# Designing a nanobody against the excisionase Xis

The target was the lambda phage DNA excisionase Xis from Shewanella.

Target sequence: MFQQEIEAMQGKVVQQFFSPAQLAKALGIGTTKLYQLFKLEDFPKPTTNPHFKNKYNFQEVKAWIYENEQ

Starting nanobody, numbered sequentially along the chain: EVQLLESGGGLVQPGGSLRLSCAASGRTYIFNIMAWFRQAPGKERELVSEILQGGSTKYADSVKGRFTISRDNSKNTLYLQMNSLKPEDTAVYYCNAIALLGDRFYKYWGQGTLVTVSS

Modelled complex:
């Protein structure tokens, strides 16, 4: 098994809450573009959990992406 | 504009392997999300695996450990290595790609490639 595949398998812990920078990196978009998405009325809001200040639920973000068909 | 072309489907015996490919043609973008879905006769289309541009992957429980998704961003090509195939994997497999253009996500679907796992 190639080292890159081993590292991917070892990183199986699924992160649920993402900062804006982490969202941008995961989706491969610029932070300026991401903040434009945050302004959309129906874009998921940050979690209300005080232990995850300014964090987004990634599953909610993905669901939003899939539901906004063009 | 963008067309997704799947290939690599076919008839295979249980325990066999296949590698699916999905190549983008026409005007190509860097896709933010690429995925494989499948639809078996009489069933709803289900997510098999997805891969984000950042490299993160997700697999349906039914294929974990047997299927490996990968992508080659330089070729805008998505792959699915399917090992230890079972009759339950028989389905039409669809390539899905999502690109952010401006402030909108555009979704593209291939026409599908049939995988039949049968003795």
């Amino acid at each position: 098994m190639f080292q890159q595949e081993i590292e991917a398998m070892q990183g199986k812990v699924v992160q649920q809450f993402f900062s804006p920078a982490q969202l941008a990196k995961a989706l491969g978009i610029g932070t300026t573009k991401l903040y434009q998405l945050f302004k959309l009325e129906d874009f998921p809001k940050p979690t209300t959990n005080p232990h995850f200040k300014n964090k987004y639920n990634f599953q909610e973000v993905k669901a939003w992406i899939y539901e906004n068909e063009q | 504009e963008v067309q997704l072309l799947e290939s690599g489907g076919g008839l295979v015996q249980p325990g066999g392997s296949l590698r699916l490919s999905c190549a983008a043609s026409g005007r190509t973008y860097i896709f933010n999300i690429m995925a494989w879905f499948r639809q078996a006769p009489g069933k709803e289309r289900e997510l098999v695996s997805e891969i984000l541009q950042g490299g993160s992957t997700k697999y349906a429980d039914s294929v974990k450990g047997r299927f490996t998704i990968s992508r080659d961003n330089s070729k805008n090509t998505l792959y699915l290595q399917m090992n230890s195939l079972k009759p339950e994997d028989t389905a039409v497999y669809y390539c899905n790609a999502i690109a952010l253009l401006g402030d909108r996500f555009y979704k593209y679907w291939g026409q599908g490639t049939l995988v039949t796992v049968s003795s």

All structures and binding outcomes described here were computed rather than measured.

## The CDR2 and CDR3 loops

The verdict on glutamate 50 to glutamine, in the binder's CDR2, was reduced predicted binding. The starting nanobody therefore remained the reference, the best design so far. The edit removed a negative charge while keeping the side chain's shape, but neither version could be placed reliably on the target, so no contact explained the loss.

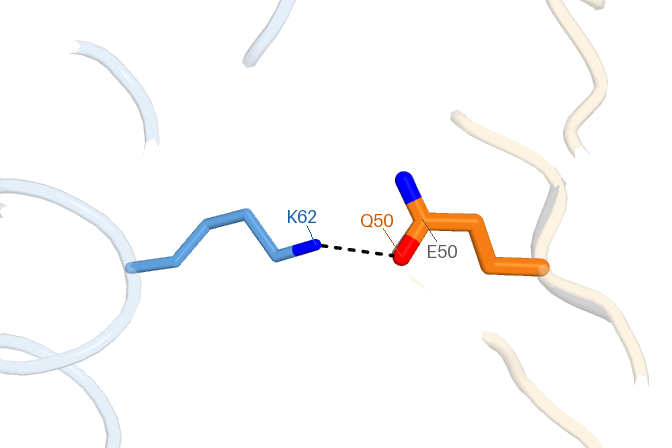
Glutamate 50 to glutamine near target Lys62, with the old binder laid onto the new pose, the old side chain in gray, the new one in orange and target residues in blue. Here and below, any dashes link polar atoms that lie close in one sampled model; the description keeps to bonds found in a majority of the models.

With phenylalanine 105 to leucine engineered into CDR3, the binder was predicted to be a looser partner, and the edit was dropped. Leucine offered less hydrophobic surface than the ring, though the binding geometry was too uncertain in both versions to confirm that this mattered.

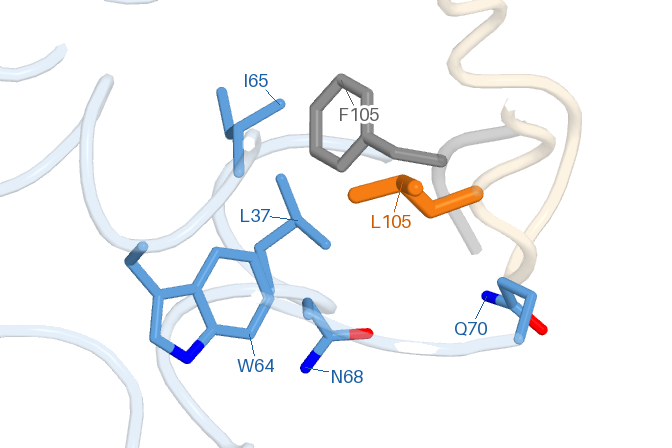
Phenylalanine 105 to leucine, with target Leu37, Trp64, Ile65, Asn68 and Gln70.

After leucine 100 to tryptophan, also in CDR3, the binder was expected to hold the target more loosely than the reference did. This much bulkier side chain was not kept. The complex remained poorly defined, leaving the cause unclear.

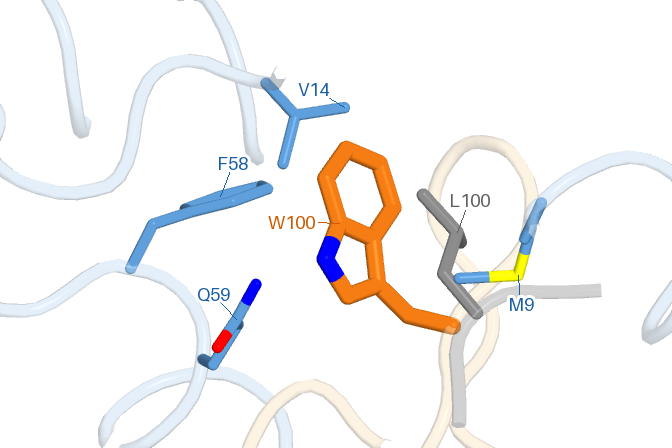
Leucine 100 to tryptophan, with the old binder laid onto the new pose and target Met9, Val14, Phe58 and Gln59 drawn.

The computed verdict on phenylalanine 105 to tyrosine was reduced binding, so the reference stood. Again there were no dependable contacts to compare. Since both losing the ring and adding a hydroxyl had fared worse, the position seemed to prefer a purely nonpolar aromatic group.

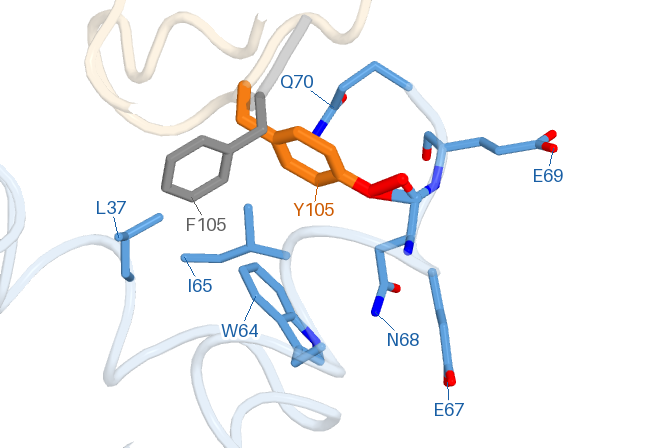
Phenylalanine 105 to tyrosine, with target Leu37, Trp64, Ile65 and Glu67 through Gln70.

With tyrosine 106 to valine in CDR3, the target was predicted to find the binder a tighter partner, and this design became the reference. The model now settled on a binding arrangement, in which Val106 only grazed target Gln70. So faint a contact hardly explained the gain. Perhaps the smaller, β-branched residue helped the loop adopt a suitable shape.

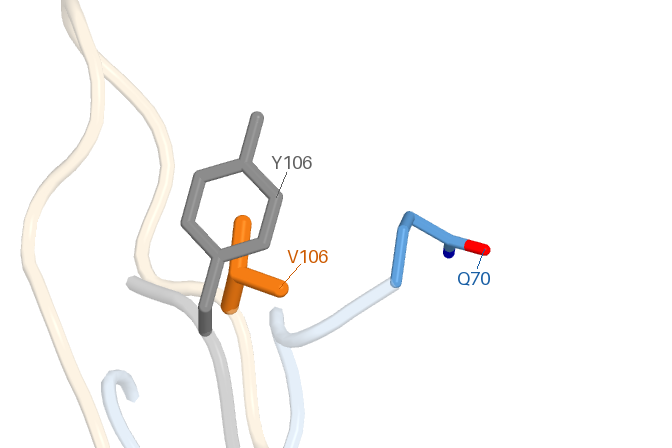
Tyrosine 106 to valine, with target Gln70.

After leucine 52 to glutamine in CDR2, the modelled hold was far looser than that of the reference, and the edit was discarded. Leu52 had rested against target Ala26 and Phe58, whereas with glutamine the binder could no longer be positioned reliably. A polar amide was probably a poor match for this hydrophobic patch, because burying it would cost hydrogen bonds to water.

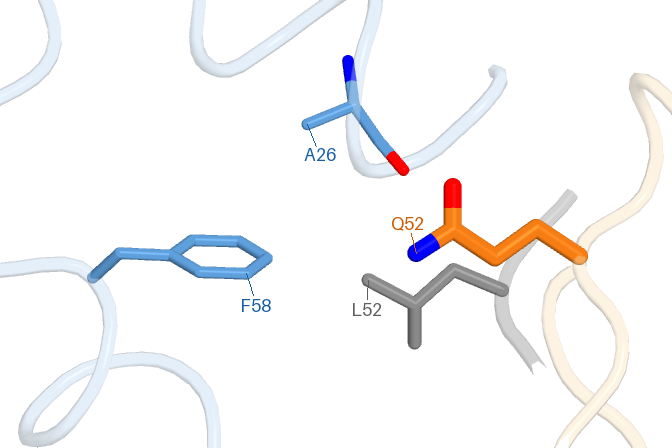
Leucine 52 to glutamine, with target Ala26 and Phe58.

The verdict on arginine 104 to serine in CDR3 was reduced predicted binding, so arginine stayed. Its long side chain had lain against Gln70, the last residue of the target sequence, and with serine the whole arrangement became uncertain. Lost reach may have contributed, although a single edit could not separate length from charge.

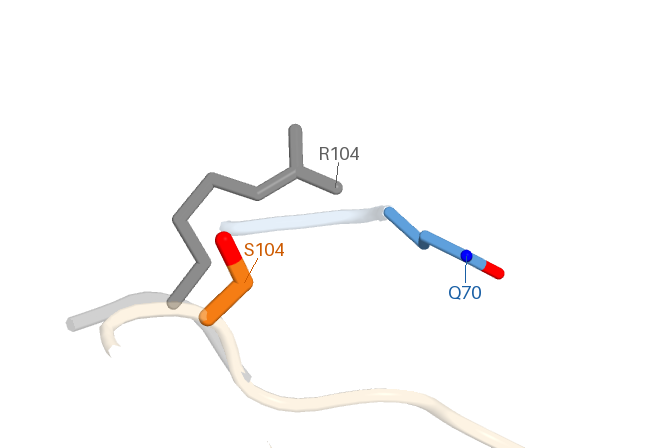
Arginine 104 to serine, with target Gln70.

## CDR1, CDR3 and the target's Leu27 to Leu40 stretch

Engineering asparagine 32 to serine into CDR1 gave a tighter predicted partner, which became the new reference. Asn32 had formed a hydrogen bond to the backbone of target Leu27. Ser32 kept that bond and also nestled against the same residue, suggesting that a shorter polar side chain allowed a closer fit. Other contacts shifted too: binder Ile33 left target Leu27 and gained Tyr66, while binder Phe105 lost its contact with target Ile29.

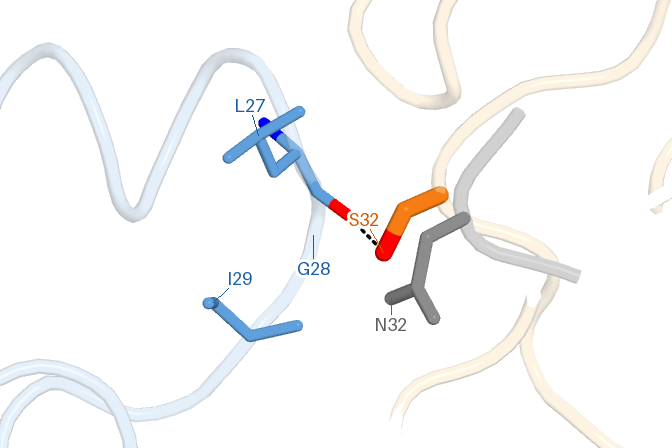
Asparagine 32 to serine, with target Leu27, Gly28 and Ile29.

After aspartate 103 to leucine in CDR3, the binder was expected to hold on more tightly than the reference did, and the edit was carried forward. The aspartate had only brushed target Leu37 and Leu40. Leucine sat against target Gln36 and Leu37, and binder Arg104 picked up contact with target Gln70. The gain plausibly came from replacing a charge beside a greasy helix surface with a side chain that could cover it.

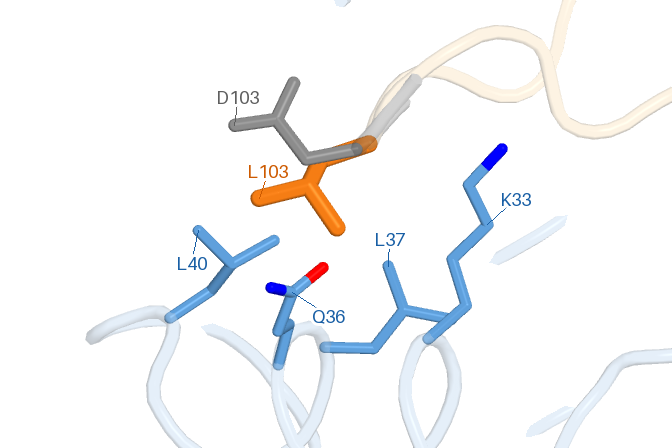
Aspartate 103 to leucine, with target Lys33, Gln36, Leu37 and Leu40.

The computed verdict on leucine 100 to phenylalanine was greatly reduced binding, and the reference was unchanged. Leu100 had fitted against target Ile29, Lys33 and Leu37, but the phenylalanine version had no trustworthy placement. Together with the earlier tryptophan result, this suggested that hydrophobicity alone was insufficient and that a large, rigid ring did not fit here.

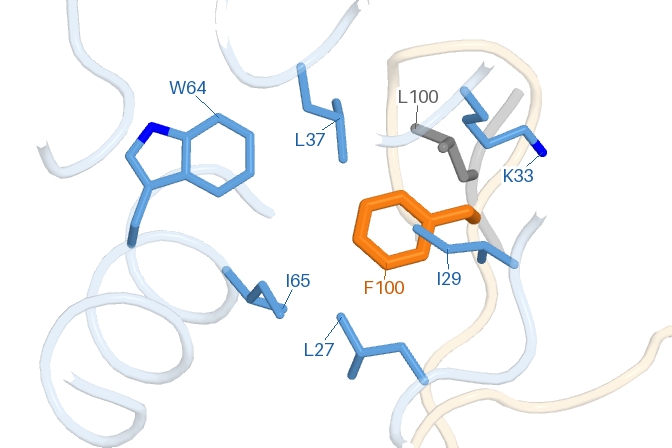
Leucine 100 to phenylalanine, with target Leu27, Ile29, Lys33, Leu37, Trp64 and Ile65.

## CDR2 and the target's Phe58 to Tyr66 helix

With glutamate 50 to tryptophan, the binder was predicted to be a far looser partner, so the edit was dropped. Glu50 had made a salt bridge with target Lys62 and a hydrogen bond to target Tyr66. Tryptophan leaned on target Phe58 and Lys62 but made neither polar interaction, and the added surface apparently could not compensate.

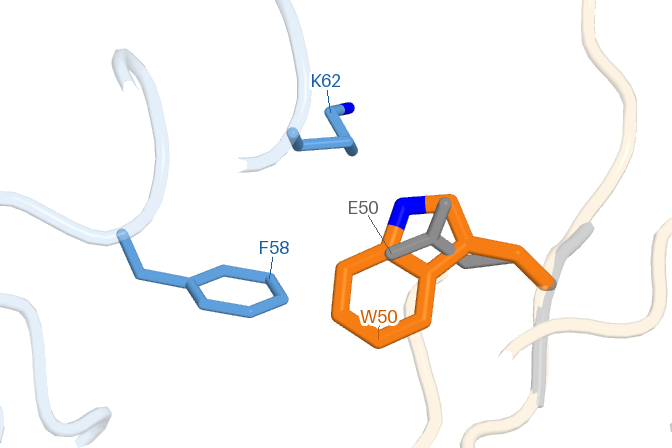
Glutamate 50 to tryptophan, with the old binder laid onto the new pose and target Phe58 and Lys62 drawn.

After glutamate 50 to serine, the modelled hold was far looser than that of the reference, and glutamate was retained. Serine still formed a hydrogen bond to target Lys62, but the salt bridge and the bond to target Tyr66 were gone. Glutamine, tryptophan and serine all lacked the negative charge and all fared worse, which pointed to the carboxylate as the important feature.

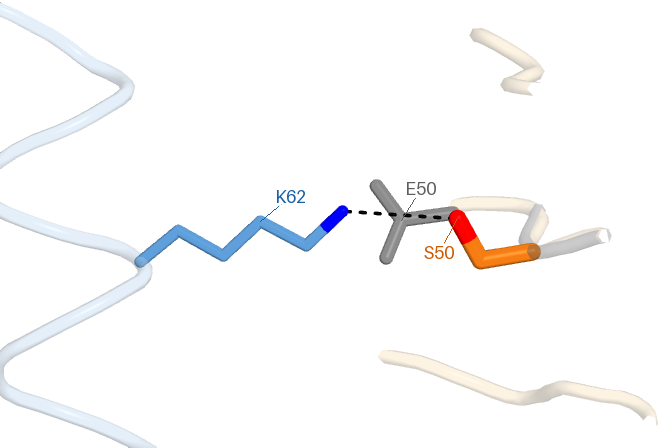
Glutamate 50 to serine, with the old binder laid onto the new pose and target Lys62 drawn.

The verdict on serine 56 to isoleucine in CDR2 was improved predicted binding, making this design the reference. Serine had made no consistent contact with the target, whereas isoleucine reached target Phe18 and Phe58. It probably extended the hydrophobic patch that binder Leu52 already formed with target Phe58.

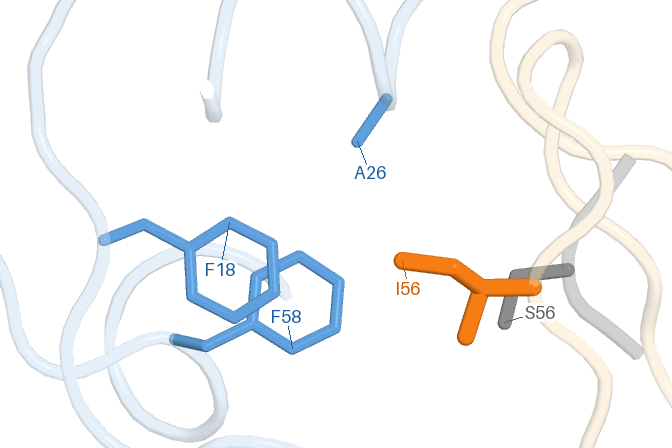
Serine 56 to isoleucine, with target Phe18, Ala26 and Phe58.

Engineering lysine 58 to asparagine into CDR2 left the binder an essentially unchanged partner in the prediction, and the edit was not adopted. Binder Lys58 had sat close to the similarly charged Lys62 of the target, while asparagine made only glancing contact with it. Any repulsion was presumably mild, perhaps because flexible lysines can turn toward water.

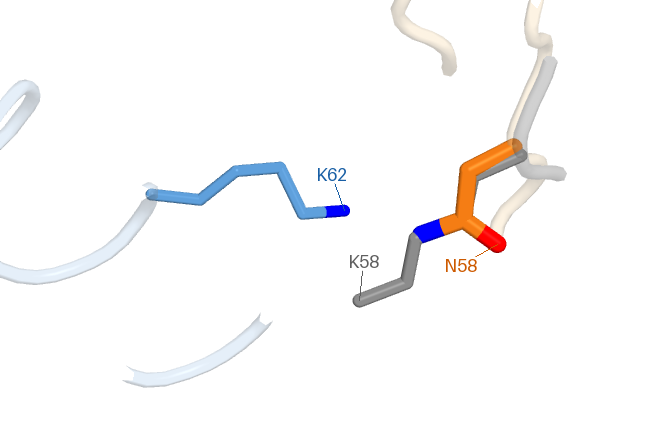
Lysine 58 to asparagine, with target Lys62.

## The first half of CDR3

After leucine 100 to proline, the binder was predicted to hold on far more loosely than the reference did, so leucine stayed. Leu100 had touched target Ile29 and Leu37, but proline reached only Ile29. Binder Ile33 also lost target Ile65, and a new backbone hydrogen bond between binder Phe105 and target Gln70 did not offset the losses. Proline was probably too short and may have distorted the loop. With the aromatic results, this implied a need for leucine's particular size and shape.

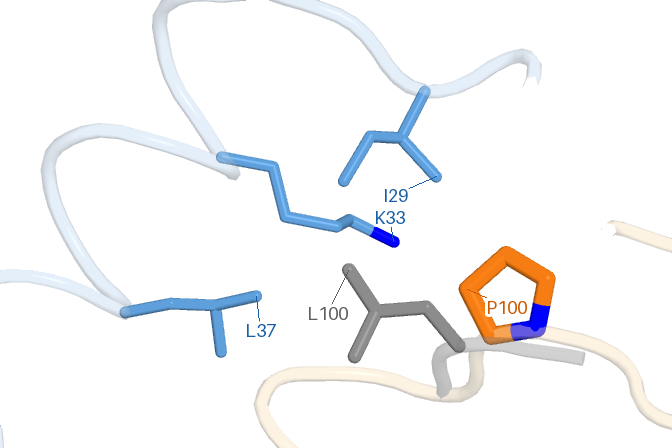
Leucine 100 to proline, with target Ile29, Lys33 and Leu37.

The computed verdict on alanine 99 to valine was essentially unchanged binding, and the reference was kept. Neither side chain made lasting contact with the target, which likely explained the tolerance. Binder Ile33 gained contact with target Leu27, and binder Lys107 formed a hydrogen bond to the backbone of target Asn68, without clear benefit.

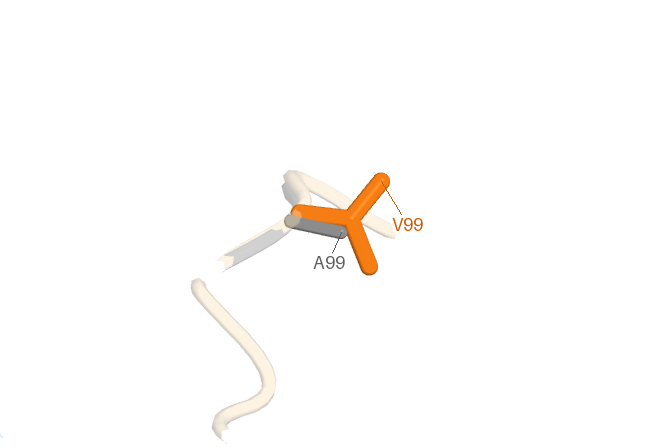
Alanine 99 to valine, with no target residue close enough to be drawn.

## The whole interface

The best design combined tyrosine 106 to valine, asparagine 32 to serine, aspartate 103 to leucine and serine 56 to isoleucine. It was predicted to bind far better than the starting nanobody, although its modelled interface was only moderately certain.

Final sequence: EVQLLESGGGLVQPGGSLRLSCAASGRTYIFSIMAWFRQAPGKERELVSEILQGGITKYADSVKGRFTISRDNSKNTLYLQMNSLKPEDTAVYYCNAIALLGLRFVKYWGQGTLVTVSS

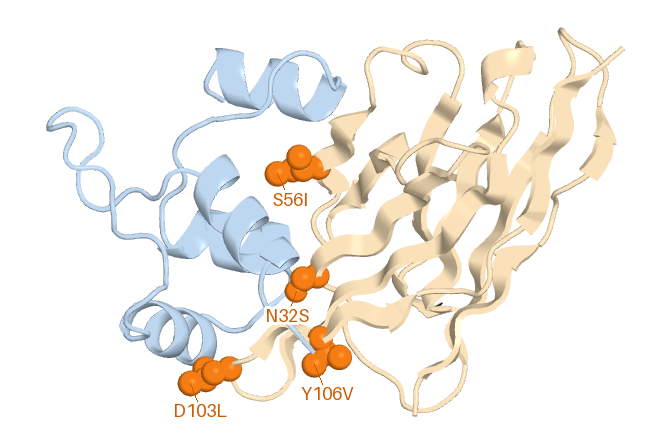
The final complex, with the target in pale blue, the binder in pale orange and the side chains that differ from the start as orange spheres.

The predictions favored hydrophobic side chains of the appropriate shape over much of this target. Binder Leu52 covered target Ala26, Leu27 and Phe58, with Ile56 extending to target Phe18. In CDR3, Leu100, Leu103 and Phe105 gathered around target Leu37, and Phe105 also met target Trp64 and Ile65. Binder Ile33, Ile98 and framework Phe37 lay against target Tyr66, though these positions were never varied.

Among polar groups, the predictions favored glutamate at binder position 50, facing target Lys62 and Tyr66, and a small hydrogen-bonding residue at 32 for the backbone of target Leu27. The backbone of binder Gln53 and Gly54 also bonded to that of target Ala26. Near the target's C-terminus, the binder did better with arginine at 104 and valine at 106, while the edits at its positions 58 and 99 mattered little.

The predictions argued against removing the binder's charge at 50, placing polar residues at 52 or 103, using an aromatic ring or proline at 100, and replacing Phe105 with leucine or tyrosine.